Antibody variants against a loop surface of mannose-1-phosphate guanylyltransferase 1

The surface this antibody covers on bacterial mannose-1-phosphate guanylyltransferase 1 is made of loops. One presents methionine, histidine and tyrosine, another offers serine and lysine, and a longer stretch mixes acidic residues with hydrophobic ones. The binder is an Fv with chains VH and VL, each numbered sequentially rather than by an antibody scheme. All structures and binding effects here are computed predictions, not experimental measurements.

Target sequence: MARRGDSQQVRQVVKQLRDAGRKEAVEHTTGYRPWGEYVVLSEGERHKIKRITVVPGQRLSLQMHYHRSEHWVVVRGTARVTIGDEVRFVHENESAFVPKSTKHRLENPGKIPLEIIEVQNGEYLEEDDIIRFEDIYGR

Starting design: VH: QVQLVQSGAEVKKPGSSVKVSCKASGYTFTDYFMHWVRQAPGQGLEWIGVINPYSGDAAYNQKFKGRATITADKSTSTAYMELSSLRSEDTAVYYCARPGRINGKITMILAVWGQGTLVTVSS VL: QIQLTQSPSSLSASVGDRVTITCSASSSIDVLYWYQQKPGKAPKAWIYKNSNLASGVPSRFSGSGSGTDYTLTISSLQPEDFATYYCQQNNVGVFTFGGGTKVEIK

The two are predicted to dock like this:
């Protein structure tokens, strides 16, 4: 999938979804990242709900948020998660909770896309509330 | 009220280390990240790193990784920044700084700054 | 990491002048901050989240911009505004500062 900007394939898919009445084509902010993408599904004063898709073999950077907590529900695939010092697998239909101020990482060790629903909760949900502990992608 | 008070100026030789302290008062030390920023004479601001004083987890500007160590002591409400293998280009004023609220709103801007600590590295 | 390029690096202006300082990011960011620093003093928080004035900042200051291009504007320069201004971002969890813009009296 191309990053922001136009590729012929991406426009064709969006047109097809719109023509079929697909709600995803109409809704939402999409962010593209080296590890995959996210779509903001709902947002309020103290919450934000994202669908996160992680490409096979990719992972998010080990990171921390000061003012928000996160709940992850795995809807496709199996995640390897780091929360604090604990590393474990979270399988389809299972969940994990990330407390405020806790280092965490979401990884897709599998061969299919990993999809999760992330519910963010807190007083400050802006994208600049982040500390990264590793520079996987040279950012 | 809210204050960050840093240790005094230091003169160091190349190859040595320096450890600057930052004593916090007037707020709950573990409620906010603590950042370290330096400024060489006549130069701009350069971020060194940050610590979560609650967990002790620290992250660093890649430029300083391997030389800088940021720590926090919850019992004394004091953060520390240690820089090793000093060179003349490490001569700078070193600041600790904390994010804060502006108009009652949480922000990530560095709202509270220490007074700065001059570290001079001379051969 | 994201680099911030401030322009100009310095300028000379008279009291009453309109002054505009730019900050350009090497890739798109959501949130930018500005600081004011006077010689021998620690920086002060000045503008947060692109356009919001910090406490005590006079209304002659404004911030604007999005994506990669941001500005700080002083509508009518006053004697107390002669200082160095820094932009800053932390969108990717690494704080980076612009190189600064020194505003000097003409």
């Amino acid at each position: 999938m191309a990053r922001r900007g136009d590729s012929q394939q991406v426009r064709q898919v969006v047109k097809q979804l719109r023509d079929a009445g697909r709600k995803e084509a109409v809704e939402h902010t999409t962010g593209y990242r080296p590890w995959g993408e996210y779509v903001v599904l709902s947002e309020g004063e103290r919450h934000k709900i994202k669908r996160i898709t992680v490409v096979p073999g990719q992972r998010l950077s080990l990171q921390m948020h000061y003012h928000r907590s996160e709940h992850w529900v795995v809807v496709r695939g199996t995640a390897r998660v780091t929360i604090g010092d604990e590393v474990r697998f979270v399988h389809e239909n299972e969940s994990a909770f990330v407390p405020k101020s806790t280092k965490h990482r979401l990884e897709n060790p599998g061969k299919i896309p990993l999809e999760i629903i992330e519910v963010q909760n807190g007083e400050y949900l802006e994208e600049d509330d982040i500390i990264r502990f590793e520079d996987i992608y040279g950012r | 009220q809210v204050q960050l008070v840093q240790s005094g100026a230091e003169v160091k030789k190349p190859g040595s280390s320096v450890k600057v302290s930052c004593k916090a008062s007037g707020y709950t030390f573990t409620d906010y990240f603590m950042h370290w920023v330096r400024q060489a004479p006549g130069q701009g601001l350069e971020w060194i790193g940050v610590i979560n004083p609650y967990s002790g987890d620290a992250a660093y500007n890649q430029k300083f990784k391997g030389r800088a160590t940021i720590t926090a002591d919850k019992s004394t409400s004091t953060a520390y920044m240690e820089l090793s293998s000093l060179r003349s280009e490490d001569t700078a004023v070193y600041y600790c700084a904390r994010p804060g609220r502006i108009n009652g709103k949480i922000t990530m801007i560095l709202a509270v700054w220490g007074q700065g600590t001059l570290v001079t590295v001379s051969s | 990491q994201i680099q911030l390029t401030q322009s100009p690096s310095s300028l000379s202006a008279s009291v009453g002048d309109r002054v505009t300082i730019t900050c350009s990011a090497s890739s798109s960011i959501d949130v930018l901050y500005w600081y004011q620093q006077k010689p021998g003093k620690a920086p002060k928080a000045w503008i947060y989240k692109n356009s919001n004035l910090a406490s005590g900042v006079p209304s002659r200051f404004s911030g604007s911009g999005s994506g990669t291009d941001y500005t700080l504007t002083i509508s009518s320069l006053q004697p107390e505004d002669f200082a160095t201004y820094y932009c800053q971002q932390n969108n990717v969890g690494v704080f980076t500062f612009g190189g600064g813009t020194k505003v000097e009296i003409k």

Binder residues always carry VH or VL, and all others belong to the target. At the start, VH Phe33 rests against Tyr66 and Ile131, while VH Met108 lies along Tyr124, Asp128 and Asp129. Salt bridges join VH Asp57 to Lys103, VH Arg101 to Glu123, and VL Lys49 to Glu126. Each step modifies the best design so far, the incumbent, and is compared with it.

What happens with VH I106Q in CDR-H3 and VL V31I in CDR-L1? The pair ranks better and becomes the incumbent. VL Val31 only grazes Asp128, whereas the longer isoleucine sits against both Glu126 and Asp128. VH Gln106 keeps the old contacts with His67 and Glu123 but leaves Tyr124. Elsewhere, VH Phe33 gains His65 and Ser101, and VH Lys65 hydrogen-bonds to the Phe133 backbone, while VH residues 30 to 32 lose their backbone hydrogen bonds to Tyr66. Fuller packing may explain the gain, but neither edit can be credited alone.

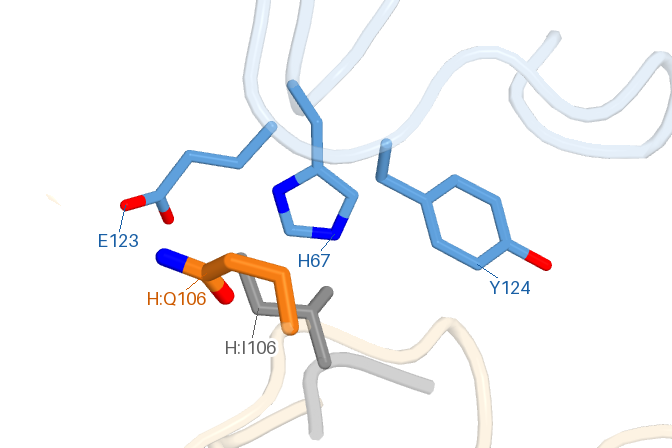
VH I106Q, with the old side chain in gray, the new one in orange, and target residues His67, Glu123 and Tyr124 in blue. Throughout, dashed lines are the polar contacts of just the one model drawn; the text goes by what most predictions agree on, which may be fewer bonds.

How do VL N91L and VL V92G fare in CDR-L3? Together they are predicted to be beneficial, and both are carried forward. VL Asn91 skims Glu127, Asp128 and Ile130, while the leucine settles against Glu127. The hydrogen bond from VL position 92 to Arg132 survives, since it uses the binder's backbone. VH Gln106 also gains a hydrogen bond to His67. Leucine's nonpolar surface or glycine's flexibility could be helping the loop fit.

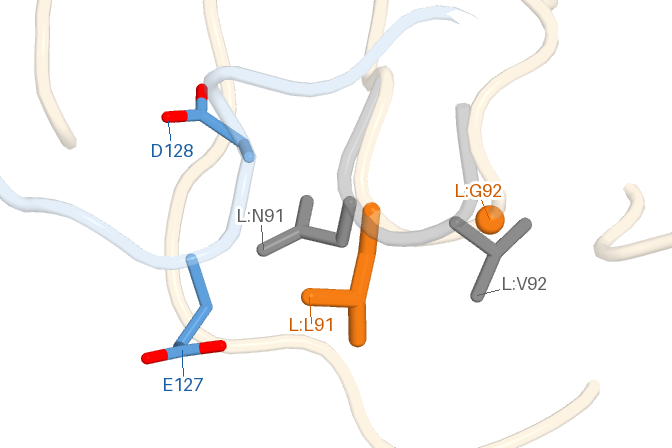
VL N91L and VL V92G beside target residues Glu127 and Asp128.

What does VL L91Y do in that same loop? It is predicted to be neutral, so leucine stays. The tyrosine keeps the Glu127 contact and extends to Asp128, but the added contact brings no evident advantage.

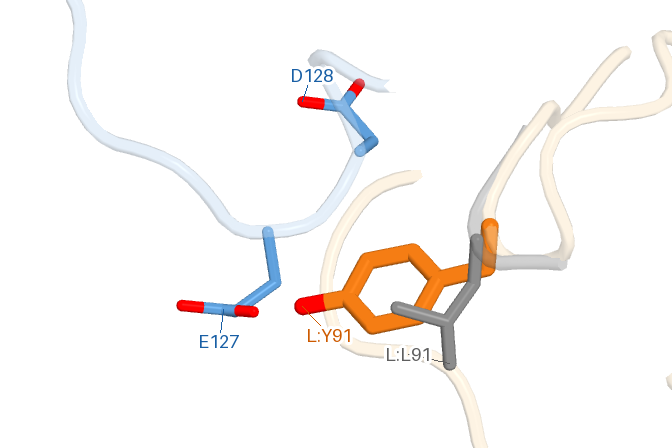
VL L91Y with target residues Glu127 and Asp128.

What comes of VH F33Y in CDR-H1 with VL Y33I in CDR-L1? This step ranks far worse and is dropped. In the incumbent, VH Phe33 nestles among Met64, His65, Tyr66, Ser101 and Ile131, and VL Tyr33 hydrogen-bonds to Tyr124 and Asp128. The variant cannot be placed reliably on the target, so its contacts are unknown. An added hydroxyl might crowd the VH site, and isoleucine cannot supply the VL side-chain hydrogen bonds, so either edit could be responsible.

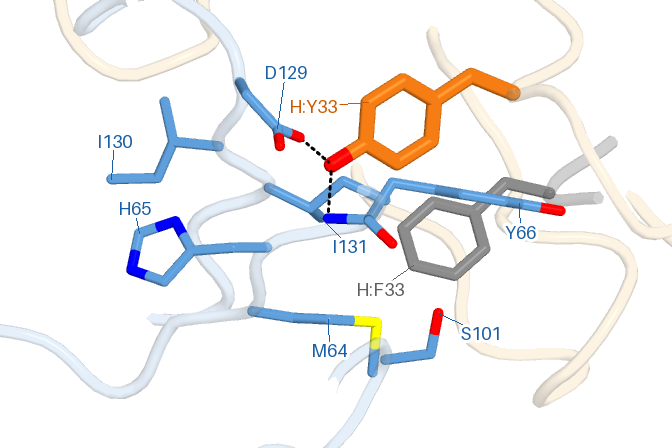
VH F33Y among target residues including Met64, Tyr66, Ser101 and Ile131.

And VL Y33K by itself? It ranks about the same, leaving the incumbent in place. A salt bridge to Asp128 replaces the tyrosine's hydrogen bonds, while VH Gln106 loses its bond to His67 and VL Lys49 loses contact with Tyr124. A positive charge suits this acidic stretch and plausibly offsets those losses.

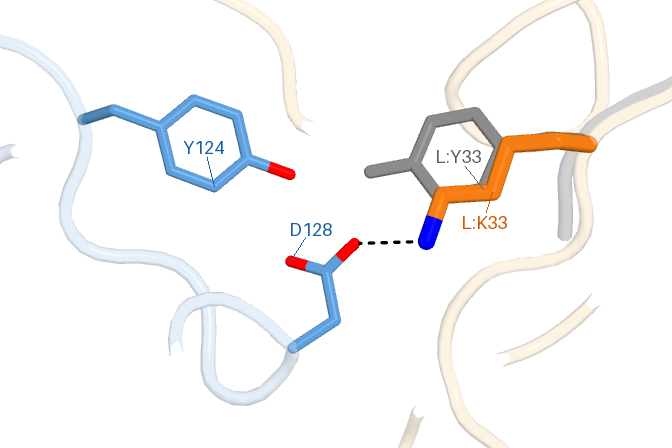
VL Y33K with target residues Tyr124 and Asp128.

How does the design respond to VH A58K in CDR-H2 plus VL F95I in CDR-L3? It becomes a far poorer predicted binder, and neither edit is kept. Beforehand, VH Ala58 just brushes Phe133 and VL Phe95 leans on Ile131. Afterward, there is no dependable model of the complex. Removing an aromatic ring from this hydrophobic patch may be costly, as may adding a long charged chain nearby.

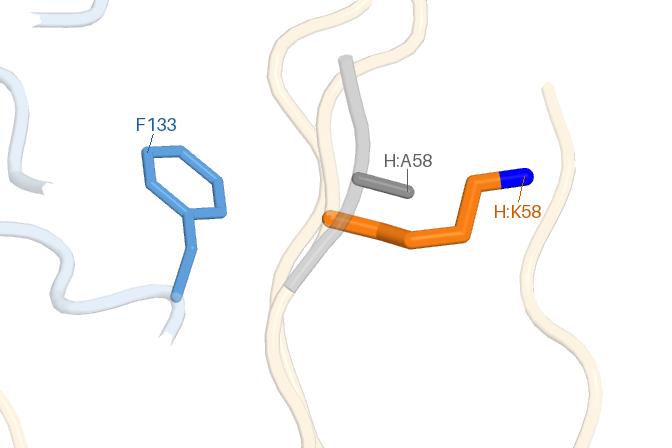
VH A58K near target residue Phe133.

What about VH M108D in CDR-H3 combined with VL G93Y in CDR-L3? The combination underperforms heavily in silico and is set aside. VH Met108 normally spans Tyr66, Tyr124, Asp128 and Asp129, and VL Gly93 lies at the fringe of Ile130, Ile131 and Arg132. How the variant would sit is uncertain. Aspartate could be repelled by the target's acids, and tyrosine may not fit where glycine does, but this step cannot separate those possibilities.

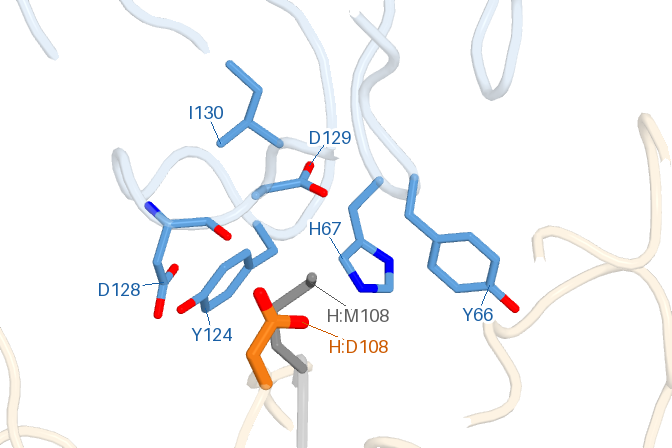
VH M108D with target residues including Tyr66, Tyr124, Asp128 and Asp129.

Where does the single CDR-H1 edit VH F33R rank? Far worse than the incumbent, which keeps its phenylalanine. No trustworthy binding arrangement emerges to replace the ring's contacts with Met64, His65, Tyr66, Ser101 and Ile131. Here the effect belongs to one position, and it suggests that a flexible, charged side chain is a poor match for this largely hydrophobic niche.

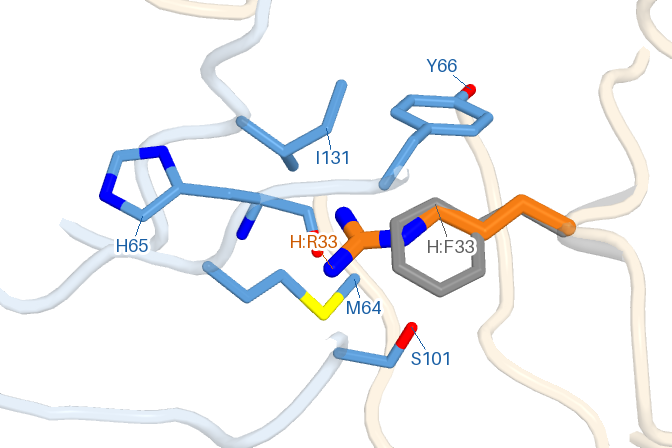
VH F33R, overlaid on the earlier design's pose, with target residues Met64, His65, Tyr66, Ser101 and Ile131.

What follows from VH V50Y in CDR-H2 and VH P99E in CDR-H3? The variant is predicted to bind far worse and is discarded. In the incumbent, VH Val50 meets Ile131 and VH Pro99 meets Tyr66, both through compact nonpolar side chains. The new complex is too uncertain to interpret. Tyrosine may be too bulky, or glutamate may introduce an unpaired charge while removing proline's restraint on the loop.

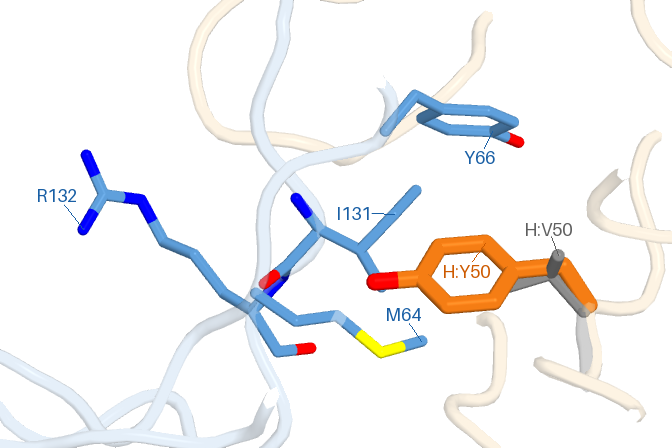
VH V50Y, overlaid on the earlier design's pose, with target residues Met64, Tyr66, Ile131 and Arg132.

How do VH H35V in CDR-H1 and VH T107H in CDR-H3 perform? They are predicted to be strongly deleterious together and are not retained. VH His35 touches and hydrogen-bonds to Tyr66, whereas the shorter valine makes no consistent target contact. VH position 107 trades a backbone hydrogen bond to His67 for contact with Tyr124. VH Phe33 also loses Ser101, VH Pro99 loses Tyr66, and VH Gln106 loses its bond to His67. The pattern suggests a disturbed fit around Tyr66 and His67, caused by either edit or both.

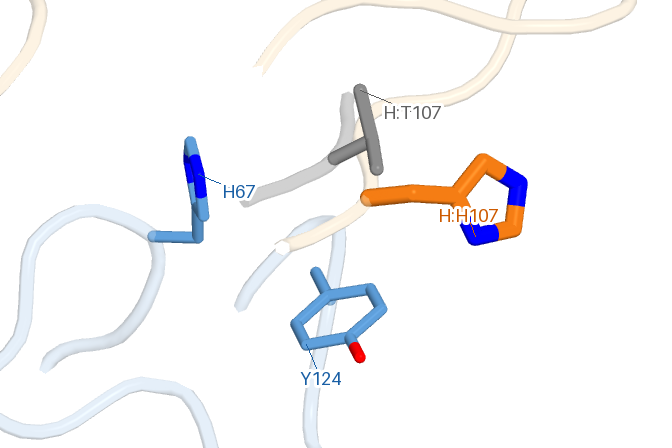
VH T107H with target residues His67 and Tyr124.

What if the only edit is VH H35F? Predicted binding is essentially unchanged, and the incumbent stands. Phenylalanine gives up histidine's interactions with Tyr66 and lies against Ile131 instead. That hydrogen bond therefore seems dispensable, at least when another ring fills the space.

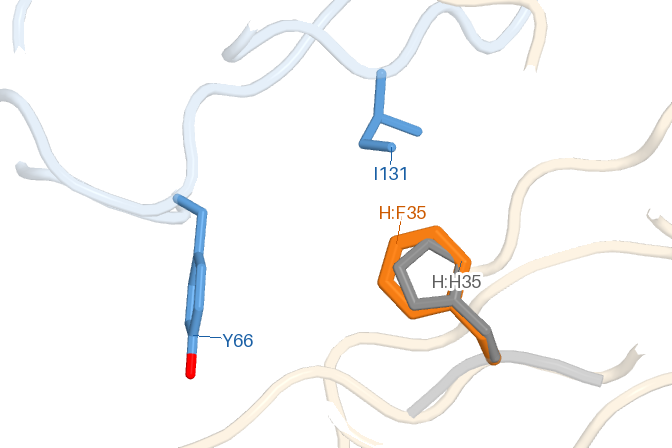
VH H35F with target residues Tyr66 and Ile131.

What is the effect of VL I31Y in CDR-L1? It ranks far worse, so isoleucine remains. VL Ile31 fits against Glu126 and Asp128, but the tyrosine variant has no credible placement, so contacts cannot show the cause. One inference is that this spot accommodates valine or isoleucine but lacks room for a large ring.

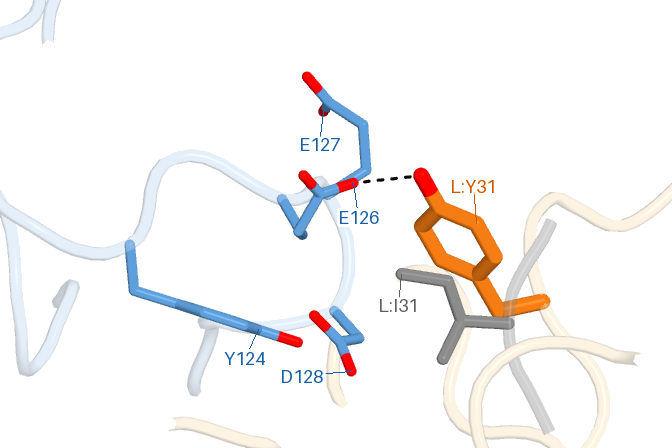
VL I31Y with target residues Tyr124, Glu126, Glu127 and Asp128.

How does VH Q106A in CDR-H3 compare? It outperforms the incumbent in silico and takes its place. Alanine forfeits glutamine's hydrogen bond to His67, yet still touches His67 and Glu123 and regains Tyr124. Meanwhile, the backbone of VH Gly100 forms its own hydrogen bond to His67. The smaller side chain may let the loop settle closer to the target.

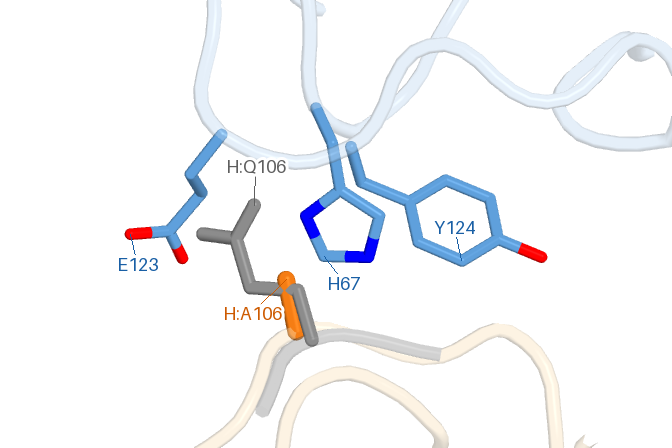
VH Q106A with target residues His67, Glu123 and Tyr124.

What results from VH F33L in CDR-H1 with VH A106S in CDR-H3? This variant is a poorer predicted binder and is not adopted. VH Leu33 still touches Met64 and Tyr66, but loses Ser101, Ile131 and the backbone hydrogen bond to Tyr66. VH Ser106 stays against His67 and Glu123 and hydrogen-bonds to the latter, but leaves Tyr124. The VH Tyr32 contact with Tyr66 and the VH Gly100 bond to His67 also disappear. These losses appear to outweigh the new bond, though each edit's share is unknown.

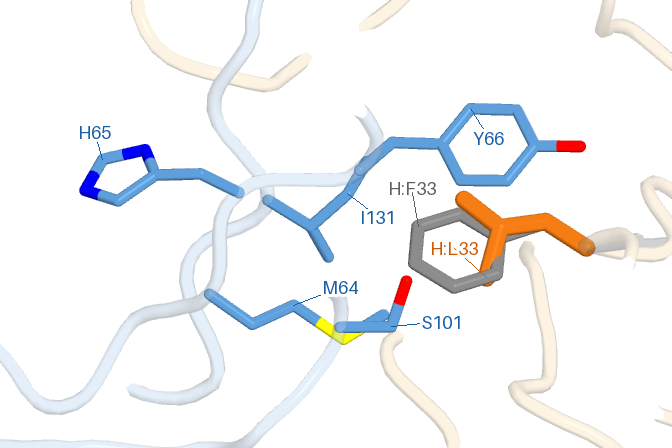
VH F33L with target residues Met64, His65, Tyr66, Ser101 and Ile131.

The best design overall is the one produced by the VH Q106A step. Relative to the start it carries VH I106A, VL V31I, VL N91L and VL V92G. It ranks far better than the start, and its interface is predicted with confidence.

Final design: VH: QVQLVQSGAEVKKPGSSVKVSCKASGYTFTDYFMHWVRQAPGQGLEWIGVINPYSGDAAYNQKFKGRATITADKSTSTAYMELSSLRSEDTAVYYCARPGRINGKATMILAVWGQGTLVTVSS VL: QIQLTQSPSSLSASVGDRVTITCSASSSIDILYWYQQKPGKAPKAWIYKNSNLASGVPSRFSGSGSGTDYTLTISSLQPEDFATYYCQQNLGGVFTFGGGTKVEIK

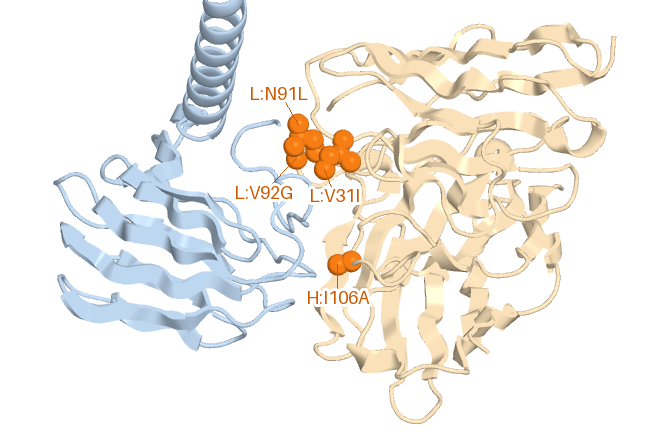
The whole final complex, with the target in pale blue, the binder in pale orange, and side chains that differ from the start as orange spheres.

What, then, does this target want from a binder? The predictions favor nonpolar cover over Met64, Tyr66 and Ile131, centered on phenylalanine at VH 33 and supported by VH Val50, VH Pro99 and VH Met108. Beside His67, they prefer a small alanine to glutamine at VH 106, with hydrogen bonds supplied by the CDR-H3 backbone. Along the acidic stretch, they favor a medium aliphatic side chain at VL 31 and a hydrogen-bond donor or positive charge at VL 33. The salt bridges from VH Asp57, VH Arg101 and VL Lys49 persist, though no edit tests them.

The models allow leucine or tyrosine at VL 91, next to VL Gly92, and histidine or phenylalanine at VH 35. They argue most clearly against arginine at VH 33 and tyrosine at VL 31. Evidence from paired edits also counsels caution with acids at VH 99 or 108, bulky residues at VH 50 or VL 93, and the loss of rings at VH 35 or VL 95.